A tryptophan sits at the heart of this site, with an arginine and several glutamates close by and greasy residues toward the edges. A binder must satisfy both the ring and the charges. The target is a methyl-accepting chemotaxis protein from Synechocystis, and the binder is an antibody Fv. Every structure and binding effect described here was computed, not measured in a laboratory.

Target sequence: MGIAVWSEDLACGYELIDLQHQHLFSLINSLDESLQKPITREELSLLLADLLEYTGFHFRCEEELMWSLDYPHLFEHRTIHEKLTKQVMDLQFRLQHEESTLAVFFDVSSFLADWLRHHIQENDIKMIHFVRRVLKEKQEQGKQVQAIG

Starting design: VH: DVQLQESGPSLVKPSQTLSLTCSVTGDSITMYYYSWIRKFPGNRLEYMGYVDGIPYIYYNPSLKSRISITRDTSKNQYYLDLNSVTTEDTATYYCANLFRGYWGQGTLVTVSA VL: DIVLTQSPATLSVTPGNSVSLSCRASQSIGINIHWYQQKSHESPRLLIKAVFNSVSGIPSRFSGSGSGTDFTLSINSVETEDFGMYFCQQFGTLPYTFGGGTKLEIK

Modelled complex:
Amino acid sequence: MGIAVWSEDLACGYELIDLQHQHLFSLINSLDESLQKPITREELSLLLADLLEYTGFHFRCEEELMWSLDYPHLFEHRTIHEKLTKQVMDLQFRLQHEESTLAVFFDVSSFLADWLRHHIQENDIKMIHFVRRVLKEKQEQGKQVQAIG
Amino acid sequence: DVQLQESGPSLVKPSQTLSLTCSVTGDSITMYYYSWIRKFPGNRLEYMGYVDGIPYIYYNPSLKSRISITRDTSKNQYYLDLNSVTTEDTATYYCANLFRGYWGQGTLVTVSA
Amino acid sequence: DIVLTQSPATLSVTPGNSVSLSCRASQSIGINIHWYQQKSHESPRLLIKAVFNSVSGIPSRFSGSGSGTDFTLSINSVETEDFGMYFCQQFGTLPYTFGGGTKLEIK
């Protein structure tokens, strides 16, 4: 059905982040579905803009959470976020300024789906394990809030 | 080490555009994101929007038809334009990097005939 | 938009006593809440990150707690320098929102 398939083994256990990941998968699937049929440059540009906007929001949410809890690998994680964001910006710029055929963008949805799955498995889960450990330590010290829905 | 400073007019007439500048020293405005927030009489705070290093720009939907946020990386400044103001836009306006917890001093803008 | 409801609106306290300030969110926001202090004619000052995490330079008498939709800022042994406004701010979804504030005043 969709190229970006959500599964429970991708759940990191922080409800807000898990919902944002599911929404990103949804946006990638919408992009892929649109690429399977005739599409204008304007329509594709809007889909990339929506993806870029939500990606920026999502990465910021993760980075604010990492900063708020003094996550030791914040800089490394943020660098990964910036690299992807710049790649998608470059695609959007090329779409708006180059005469290349839309076929050049056919594999973009597959790339993004693979990137997101790998990023969650390699980076976000480590971050959330840290978050959950901090929360467990605070709960043991004095009845602190649970971060998990 | 990092400082943010708001500048602009303190009095604006209804229906005009409110324009403010945030000057940032000690850090690049391309690091993370930079926001505009306003505080109304009666102490209500409203998040207006941000610009980040990419740049992405976010506007609070409540303001989306009237707000513009831009930046000039060569001057390390970012800007707020709020169109078609009314007396309800009277507030203290702050620029901020909420990610790092830095706020400007705030500038009171009064909208009055 | 997520509504943050702070109570009480005003809290009068004798220095040396302890107080608790409440912030309630209209939906669950995990630990995505900050606490700020704002004194007259000053900008907001970050006190507590992510419910409970201390900010460097903030006195240890400030602490935070909460779960789900209910959050509390606690001030042990209030000092005269602590009077002013206190705001909670959520950072779980856009637009970010702030509570209406609690005014802490000396009795």
């Amino acid at each position: 059905m969709g190229i970006a398939v959500w599964s429970e083994d991708l759940a990191c256990g922080y409800e807000l982040i898990d919902l944002q990941h599911q929404h990103l998968f949804s946006l990638i699937n919408s992009l892929d579905e649109s690429l399977q049929k005739p599409i204008t440059r304007e329509e594709l540009s809007l889909l990339l803009a929506d993806l870029l906007e939500y990606t920026g929001f999502h990465f910021r949410c993760e980075e604010e959470l990492m900063w708020s809890l003094d996550y030791p690998h914040l800089f490394e994680h943020r660098t990964i976020h910036e690299k992807l964001t710049k790649q998608v910006m470059d695609l959007q710029f090329r779409l708006q300024h180059e005469e290349s055929t839309l076929a050049v963008f056919f594999d973009v949805s597959s790339f993004l789906a693979d990137w997101l799955r790998h990023h969650i498995q390699e980076n976000d889960i480590k971050m959330i394990h840290f978050v959950r450990r901090v929360l467990k330590e605070k709960q043991e010290q004095g009845k602190q809030v649970q971060a998990i829905g | 080490d990092v400082q943010l400073q708001e500048s602009g007019p303190s009095l604006v007439k209804p229906s005009q555009t409110l324009s403010l500048t945030c000057s940032v020293t000690g850090d690049s405005i391309t690091m993370y994101y930079y926001s505009w927030i306003r505080k109304f009489p009666g102490n209500r705070l409203e998040y207006m929007g941000y610009v980040d290093g990419i740049p992405y720009i976010y506007y609070n939907p409540s303001l989306k038809s009237r707000i513009s946020i831009t930046r000039d990386t060569s001057k390390n400044q970012y800007y707020l334009d709020l169109n078609s103001v009314t007396t309800e836009d009277t507030a203290t306006y702050y620029c901020a990097n909420l990610f790092r917890g830095y706020w400007g001093q705030g500038t009171l803008v009064t909208v009055s005939a | 938009d997520i509504v943050l409801t702070q109570s009480p609106a005003t809290l009068s306290v004798t220095p040396g006593n302890s107080v608790s300030l409440s912030c309630r969110a209209s939906q669950s926001i995990g630990i995505n809440i900050h606490w700020y202090q704002q004194k007259s004619h000053e900008s907001p000052r970050l006190l507590i990150k992510a419910v409970f995490n201390s900010v460097s330079g903030i006195p240890s008498r400030f602490s935070g707690s909460g779960s789900g939709t209910d959050f509390t800022l606690s001030i042990n042994s209030v000092e005269t320098e602590d009077f002013g406004m206190y705001f909670c701010q959520q950072f779980g979804t856009l637009p970010y929102t702030f509570g209406g504030g609690t005014k802490l005043e000396i009795k």

Residues are numbered sequentially along each chain; H: and L: mark the binder's heavy and light chains, and residues without a prefix belong to the target. At the start, H:Phe99 and L:Leu46 packed against Trp67, H:Asp52 formed a salt bridge with Arg60, and L:Phe52 lay against Leu69, Val134, Leu135 and Lys138. This was the first parent.

## H:Arg100→Ile, H:Gly101→Arg, L:Ile31→Val, L:Phe91→Leu

With these four substitutions, computed binding went down sharply, and the parent stayed. In the parent, L:Ile31 (CDR-L1) packed on Tyr14, Leu65, Leu69 and Leu135, while L:Phe91 (CDR-L3) packed on Glu64. H:Arg100 and H:Gly101, in CDR-H3, made only slight contact with Trp67. The new complex could not be placed reliably. Smaller light-chain side chains may have filled the site less well, but the four changes cannot be separated.

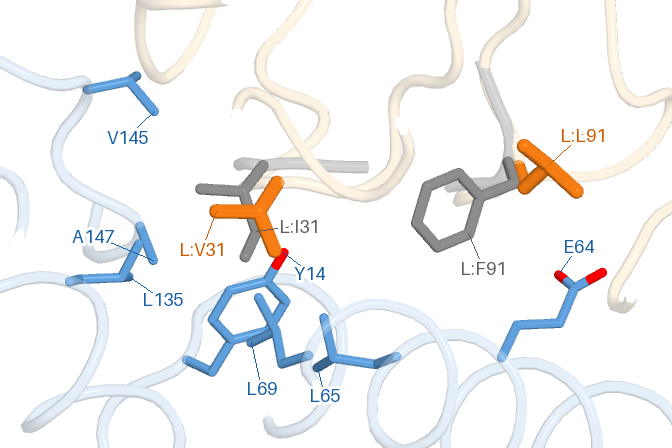
L:Ile31→Val and L:Phe91→Leu laid onto the parent's pose, old side chains gray, new ones orange, and target residues including Tyr14, Glu64 and Leu65 blue. Each close-up shows one of several predicted models, with close polar atoms joined by dashes; only those that persist from model to model count as bonds in the text.

## L:Ile29→Leu

This single CDR-L1 substitution left computed binding about level, so the parent was kept. Both side chains only grazed Tyr14 and Leu16. Swapping one greasy residue for another of equal size probably changed little, although L:Phe91 also came to pack on Leu65.

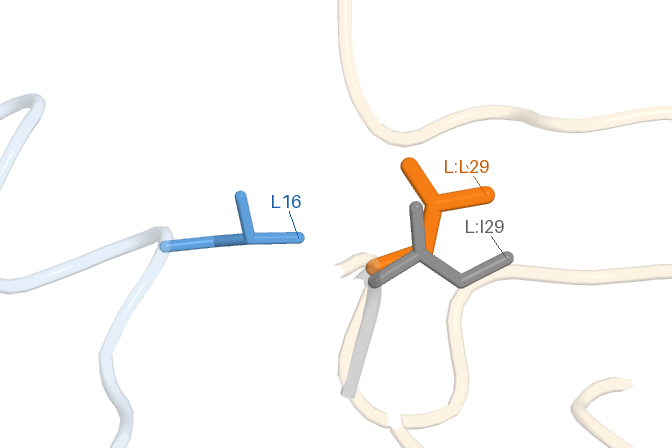
L:Ile29→Leu beside Leu16.

## H:Tyr50→Trp, H:Pro55→Leu, L:Gly30→Arg, L:Leu94→Phe

Computed binding dropped steeply when these four substitutions were combined, and the parent remained in place. It had used H:Tyr50 (CDR-H2) to hydrogen-bond with Arg60 and pack on it, and L:Leu94 (CDR-L3) to pack on Phe57. H:Pro55 and L:Gly30 had minor contacts. No trustworthy pose emerged for the new design. Three of the replacements were much bulkier, which may have caused crowding, but no single one can be blamed.

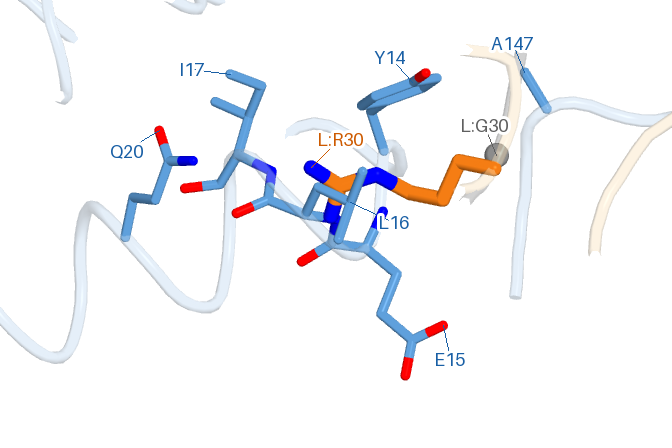
L:Gly30→Arg laid onto the parent's pose, near Tyr14, Glu15 and Leu16.

## H:Tyr56→Leu, L:Gly30→Glu

For this pair, computed binding went up, and the design became the new parent. H:Tyr56 (CDR-H2) had packed on Leu52 and Glu53; leucine touched Leu52, Gly56 and Thr85 only lightly. In CDR-L1, L:Glu30 packed on Tyr14, Glu15 and Leu16, and its side chain hydrogen-bonded to the backbone of Glu15. That bond may have outweighed the nearby like charge of Glu15, though the pair was never split.

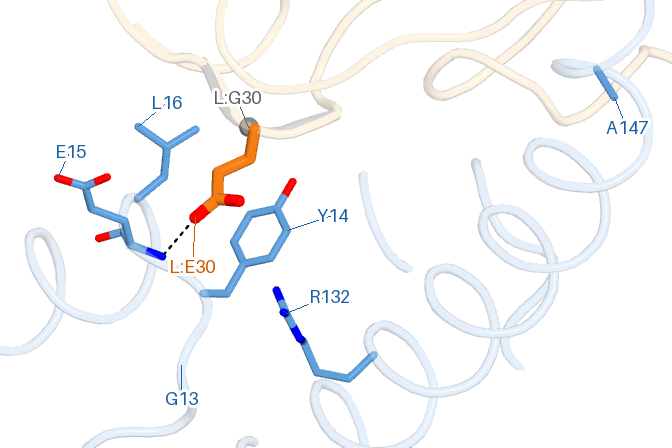
L:Gly30→Glu near Tyr14, Glu15 and Leu16.

## L:Leu94→Glu

Computed binding went up again with this lone CDR-L3 substitution, which was carried forward. The glutamate still packed on Phe57, as leucine had. Elsewhere, H:Tyr47 and L:Tyr96 gained hydrogen bonds to Arg60, and H:Tyr33 exchanged its bond to Glu64 for one to Glu63. A negative charge in the neighborhood of Arg60 is a plausible reason for the gain, though no direct salt bridge appeared in this model.

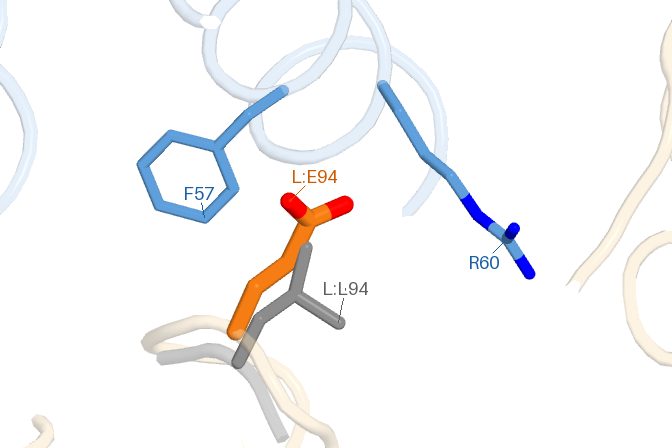
L:Leu94→Glu with Phe57 and Arg60.

## H:Arg100→Met, L:Ile29→Trp, L:His34→Phe, L:Ala50→Thr

These four substitutions sent computed binding down sharply, leaving the parent unchanged. There, L:His34 (CDR-L1) hydrogen-bonded to Glu64 and L:Ala50 (CDR-L2) packed on Leu69; H:Arg100 and L:Ile29 contributed little. The new complex had no dependable pose. Phenylalanine cannot replace histidine's hydrogen bond, which may have hurt, but the other three changes could share the blame.

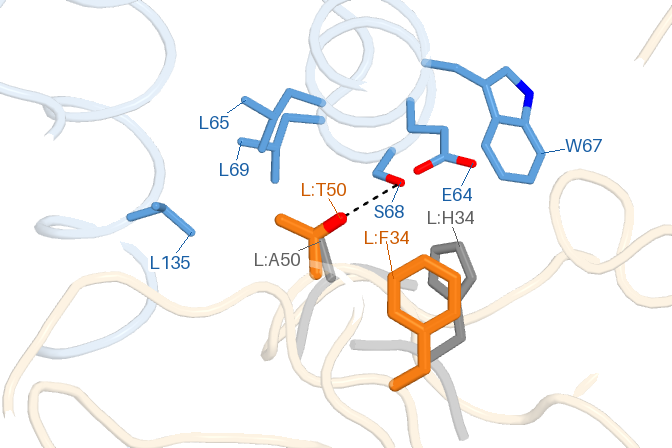
L:Ala50→Thr and L:His34→Phe near Glu64, Trp67 and Leu69.

## H:Tyr32→Asp, H:Ile54→Asn

Here computed binding barely moved, and the parent was retained. In CDR-H1, H:Asp32 formed a salt bridge with Arg78, where tyrosine had packed. In CDR-H2, H:Asn54 kept the packing on Thr85 and Met89 but lost that on Lys86. L:Glu94 also gained a salt bridge with Arg60. These gains and losses may simply have offset one another.

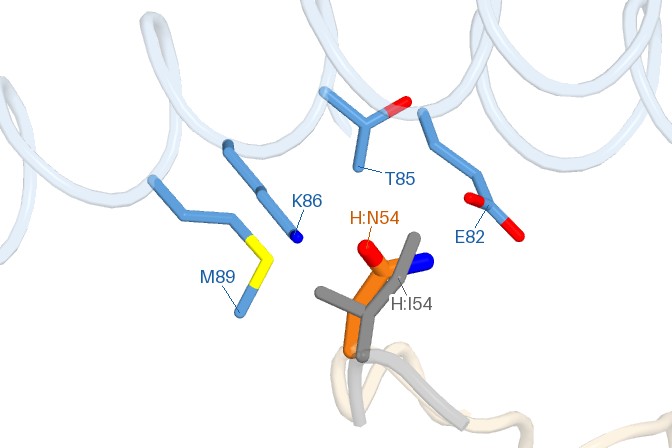
H:Ile54→Asn with Thr85, Lys86 and Met89.

## H:Gly53→Pro

This CDR-H2 substitution took computed binding down, so the parent stood. Glycine had no steady target contact; proline merely brushed Glu82, while H:Tyr32 lost its packing on Arg78. Proline is far more rigid than glycine, which may have suited this loop poorly.

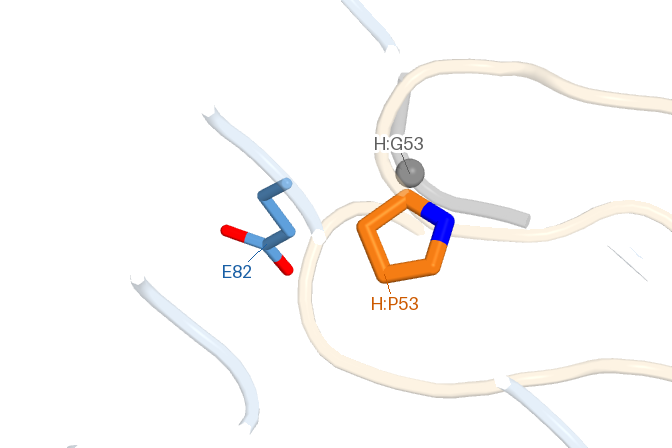
H:Gly53→Pro near Glu82.

## L:Ile31→Leu, L:Glu94→Asp

Together, these two substitutions made computed binding fall sharply, and the parent was not replaced. L:Ile31 had packed on Tyr14, Leu65, Leu69 and Leu135, with a hydrogen bond from its backbone to Tyr14; L:Glu94 had packed on Phe57. The model gave no reliable placement to compare. Aspartate keeps the negative charge but is shorter, so charge alone was evidently not enough to protect this pair. Which change did the damage is unresolved.

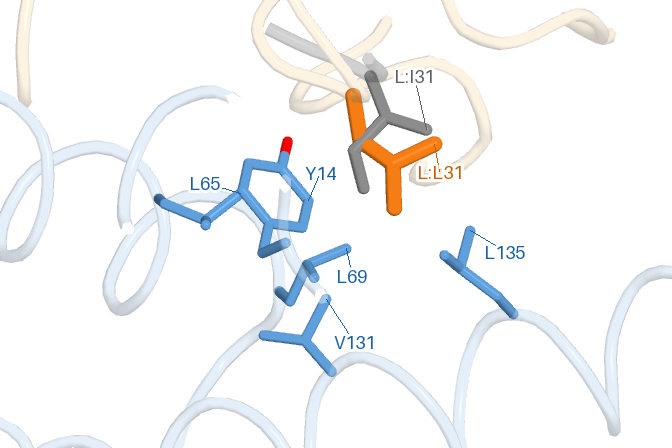
L:Ile31→Leu laid onto the parent's pose, near Tyr14, Leu65 and Leu135.

## H:Ile54→Asn, H:Arg100→Leu, L:Gly92→Ala, L:Thr93→Gly

Computed binding went up with this set of four, which became the parent. H:Asn54 again packed on Thr85 and Met89 but not Lys86. H:Leu100 had no steady target contact, L:Ala92 (CDR-L3) packed on Leu16, and L:Gly93 still only skimmed Phe57. Elsewhere, H:Phe99 now packed on Arg60 and H:Tyr33 on Glu63, while H:Met31 gained a backbone hydrogen bond to Arg78; H:Tyr47 lost its bond to Arg60. The small methyl group of L:Ala92 may have helped by meeting greasy Leu16, but the credit cannot be divided.

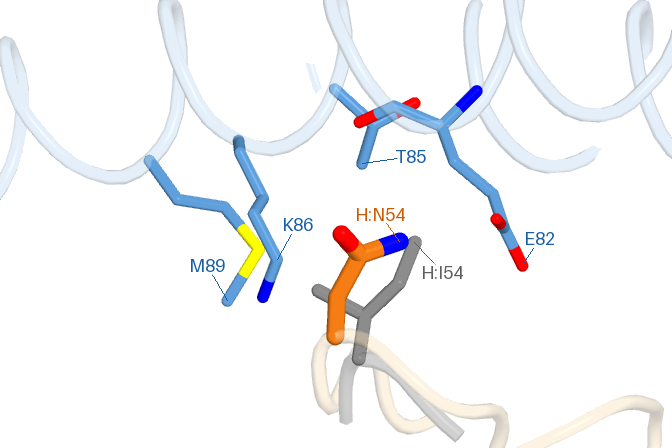
H:Ile54→Asn in this combination, with Thr85, Lys86 and Met89.

## L:Lys49→Ile

Replacing this framework lysine brought computed binding down, and the parent held its place. Isoleucine still packed on Trp67 and Ser68, but the salt bridge with Asp70 and the side chain's hydrogen bond to the backbone of Trp67 were gone. An uncharged, greasy side chain can make neither, which probably explains the loss.

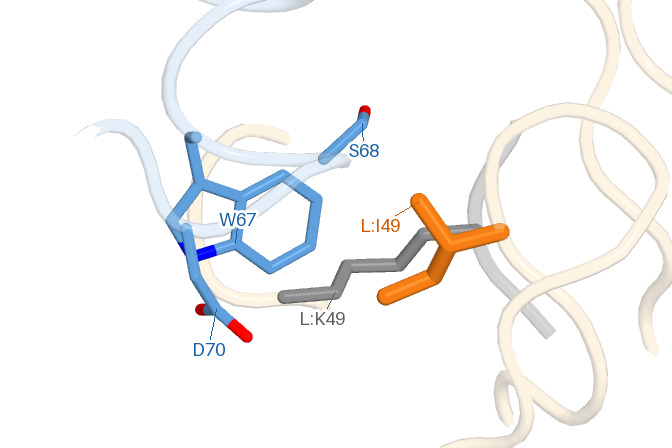
L:Lys49→Ile with Trp67, Ser68 and Asp70.

## H:Leu56→Ile

Computed binding was essentially unchanged by this CDR-H2 substitution, and the parent carried on. Leucine had packed on Leu52; isoleucine did too, and added Thr85 and Met89. The two side chains are alike in size and greasiness, which fits the flat result, even though the extra contacts brought no gain.

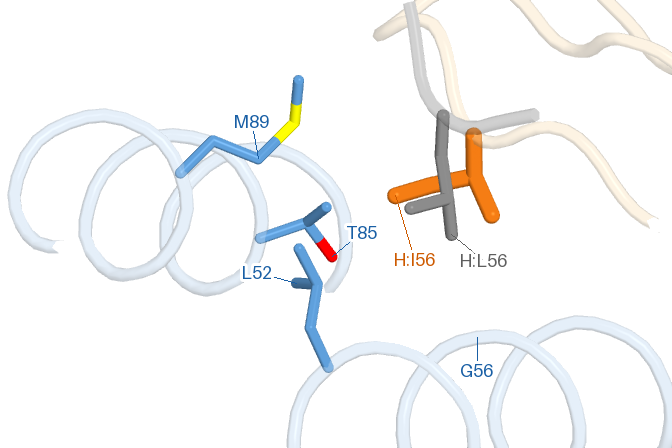
H:Leu56→Ile near Leu52, Thr85 and Met89.

## H:Tyr50→Lys, H:Phe99→Leu, L:Phe52→Leu, L:Tyr96→Lys

A steep drop in computed binding followed these four substitutions, so the parent survived. H:Lys50 placed a positive charge close to Arg60. H:Leu99 (CDR-H3) kept Glu64 and Trp67 but lost packing on Arg60 and Glu63. L:Leu52 (CDR-L2) gave up Leu69 and Val134, and L:Lys96 (CDR-L3) gained a salt bridge with Glu64 but lost its contacts with Arg60. Repulsion between lysine and Arg60 likely contributed, in a share that cannot be isolated.

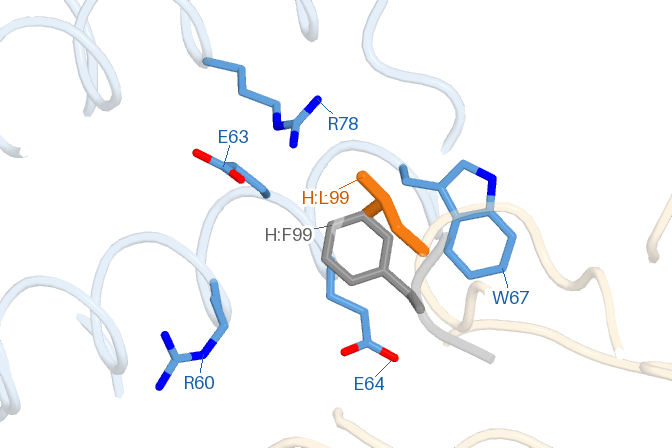
H:Phe99→Leu with Arg60, Glu63, Glu64 and Trp67.

## L:Phe91→His

Computed binding went down with this single CDR-L3 substitution, and the parent was kept. Histidine still packed on Glu64 but no longer on Leu65. New packing by L:His34 on Trp67 and L:Ala50 on Ser68 did not make up the difference. Histidine is more polar than phenylalanine, so it probably suited greasy Leu65 less well.

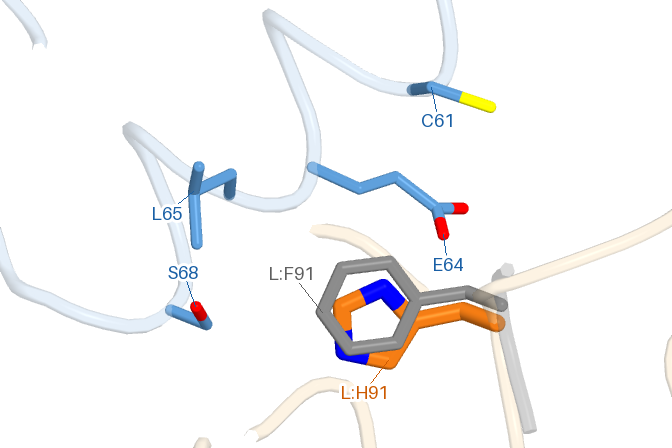
L:Phe91→His near Glu64 and Leu65.

## What this target wants

The best design overall was the one that joined H:Asn54, H:Leu100, L:Ala92 and L:Gly93 to the earlier H:Leu56, L:Glu30 and L:Glu94. Its computed binding was far above the start.

Final design: VH: DVQLQESGPSLVKPSQTLSLTCSVTGDSITMYYYSWIRKFPGNRLEYMGYVDGNPLIYYNPSLKSRISITRDTSKNQYYLDLNSVTTEDTATYYCANLFLGYWGQGTLVTVSA VL: DIVLTQSPATLSVTPGNSVSLSCRASQSIEINIHWYQQKSHESPRLLIKAVFNSVSGIPSRFSGSGSGTDFTLSINSVETEDFGMYFCQQFAGEPYTFGGGTKLEIK

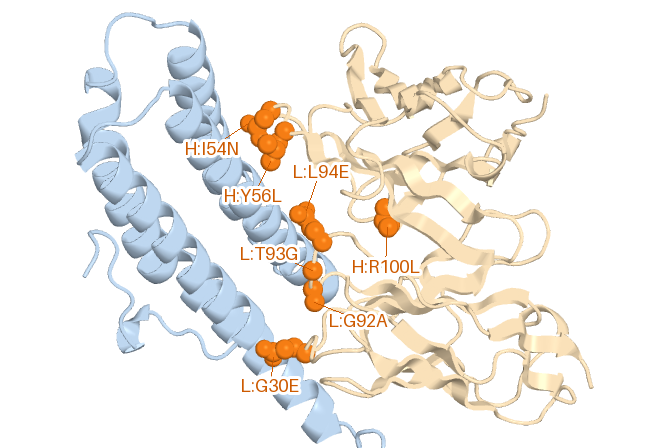
The whole final complex, target pale blue and binder pale orange, with side chains that differ from the start as orange spheres.

Around Trp67, the predictions favored a lysine at L:49, which also reaches Asp70, and an aromatic ring at H:99, though leucine there was tested only in company. L:91 favored phenylalanine over histidine.

Near Arg60, they favored glutamate at L:94 over leucine. Tyrosines at H:50 and L:96 remained the safer choice; lysines there appeared only in a design that fell sharply. Around Glu63 and Glu64, H:Tyr33, L:His34 and L:Tyr96 supplied hydrogen bonds.

At the greasy edge, L:Ile31 and L:Phe52 are best left alone: their replacements all came in designs that fell sharply, always alongside other changes. L:Glu30 and L:Ala92 arrived in improved combinations, so their own worth is likely but unproven. H:56 accepted leucine or isoleucine equally, and H:54 tolerated asparagine.

The predictions advise against proline at H:53 and against losing the charge at L:49. They also urge caution with several substitutions at once, since failures of that kind teach little about any single residue.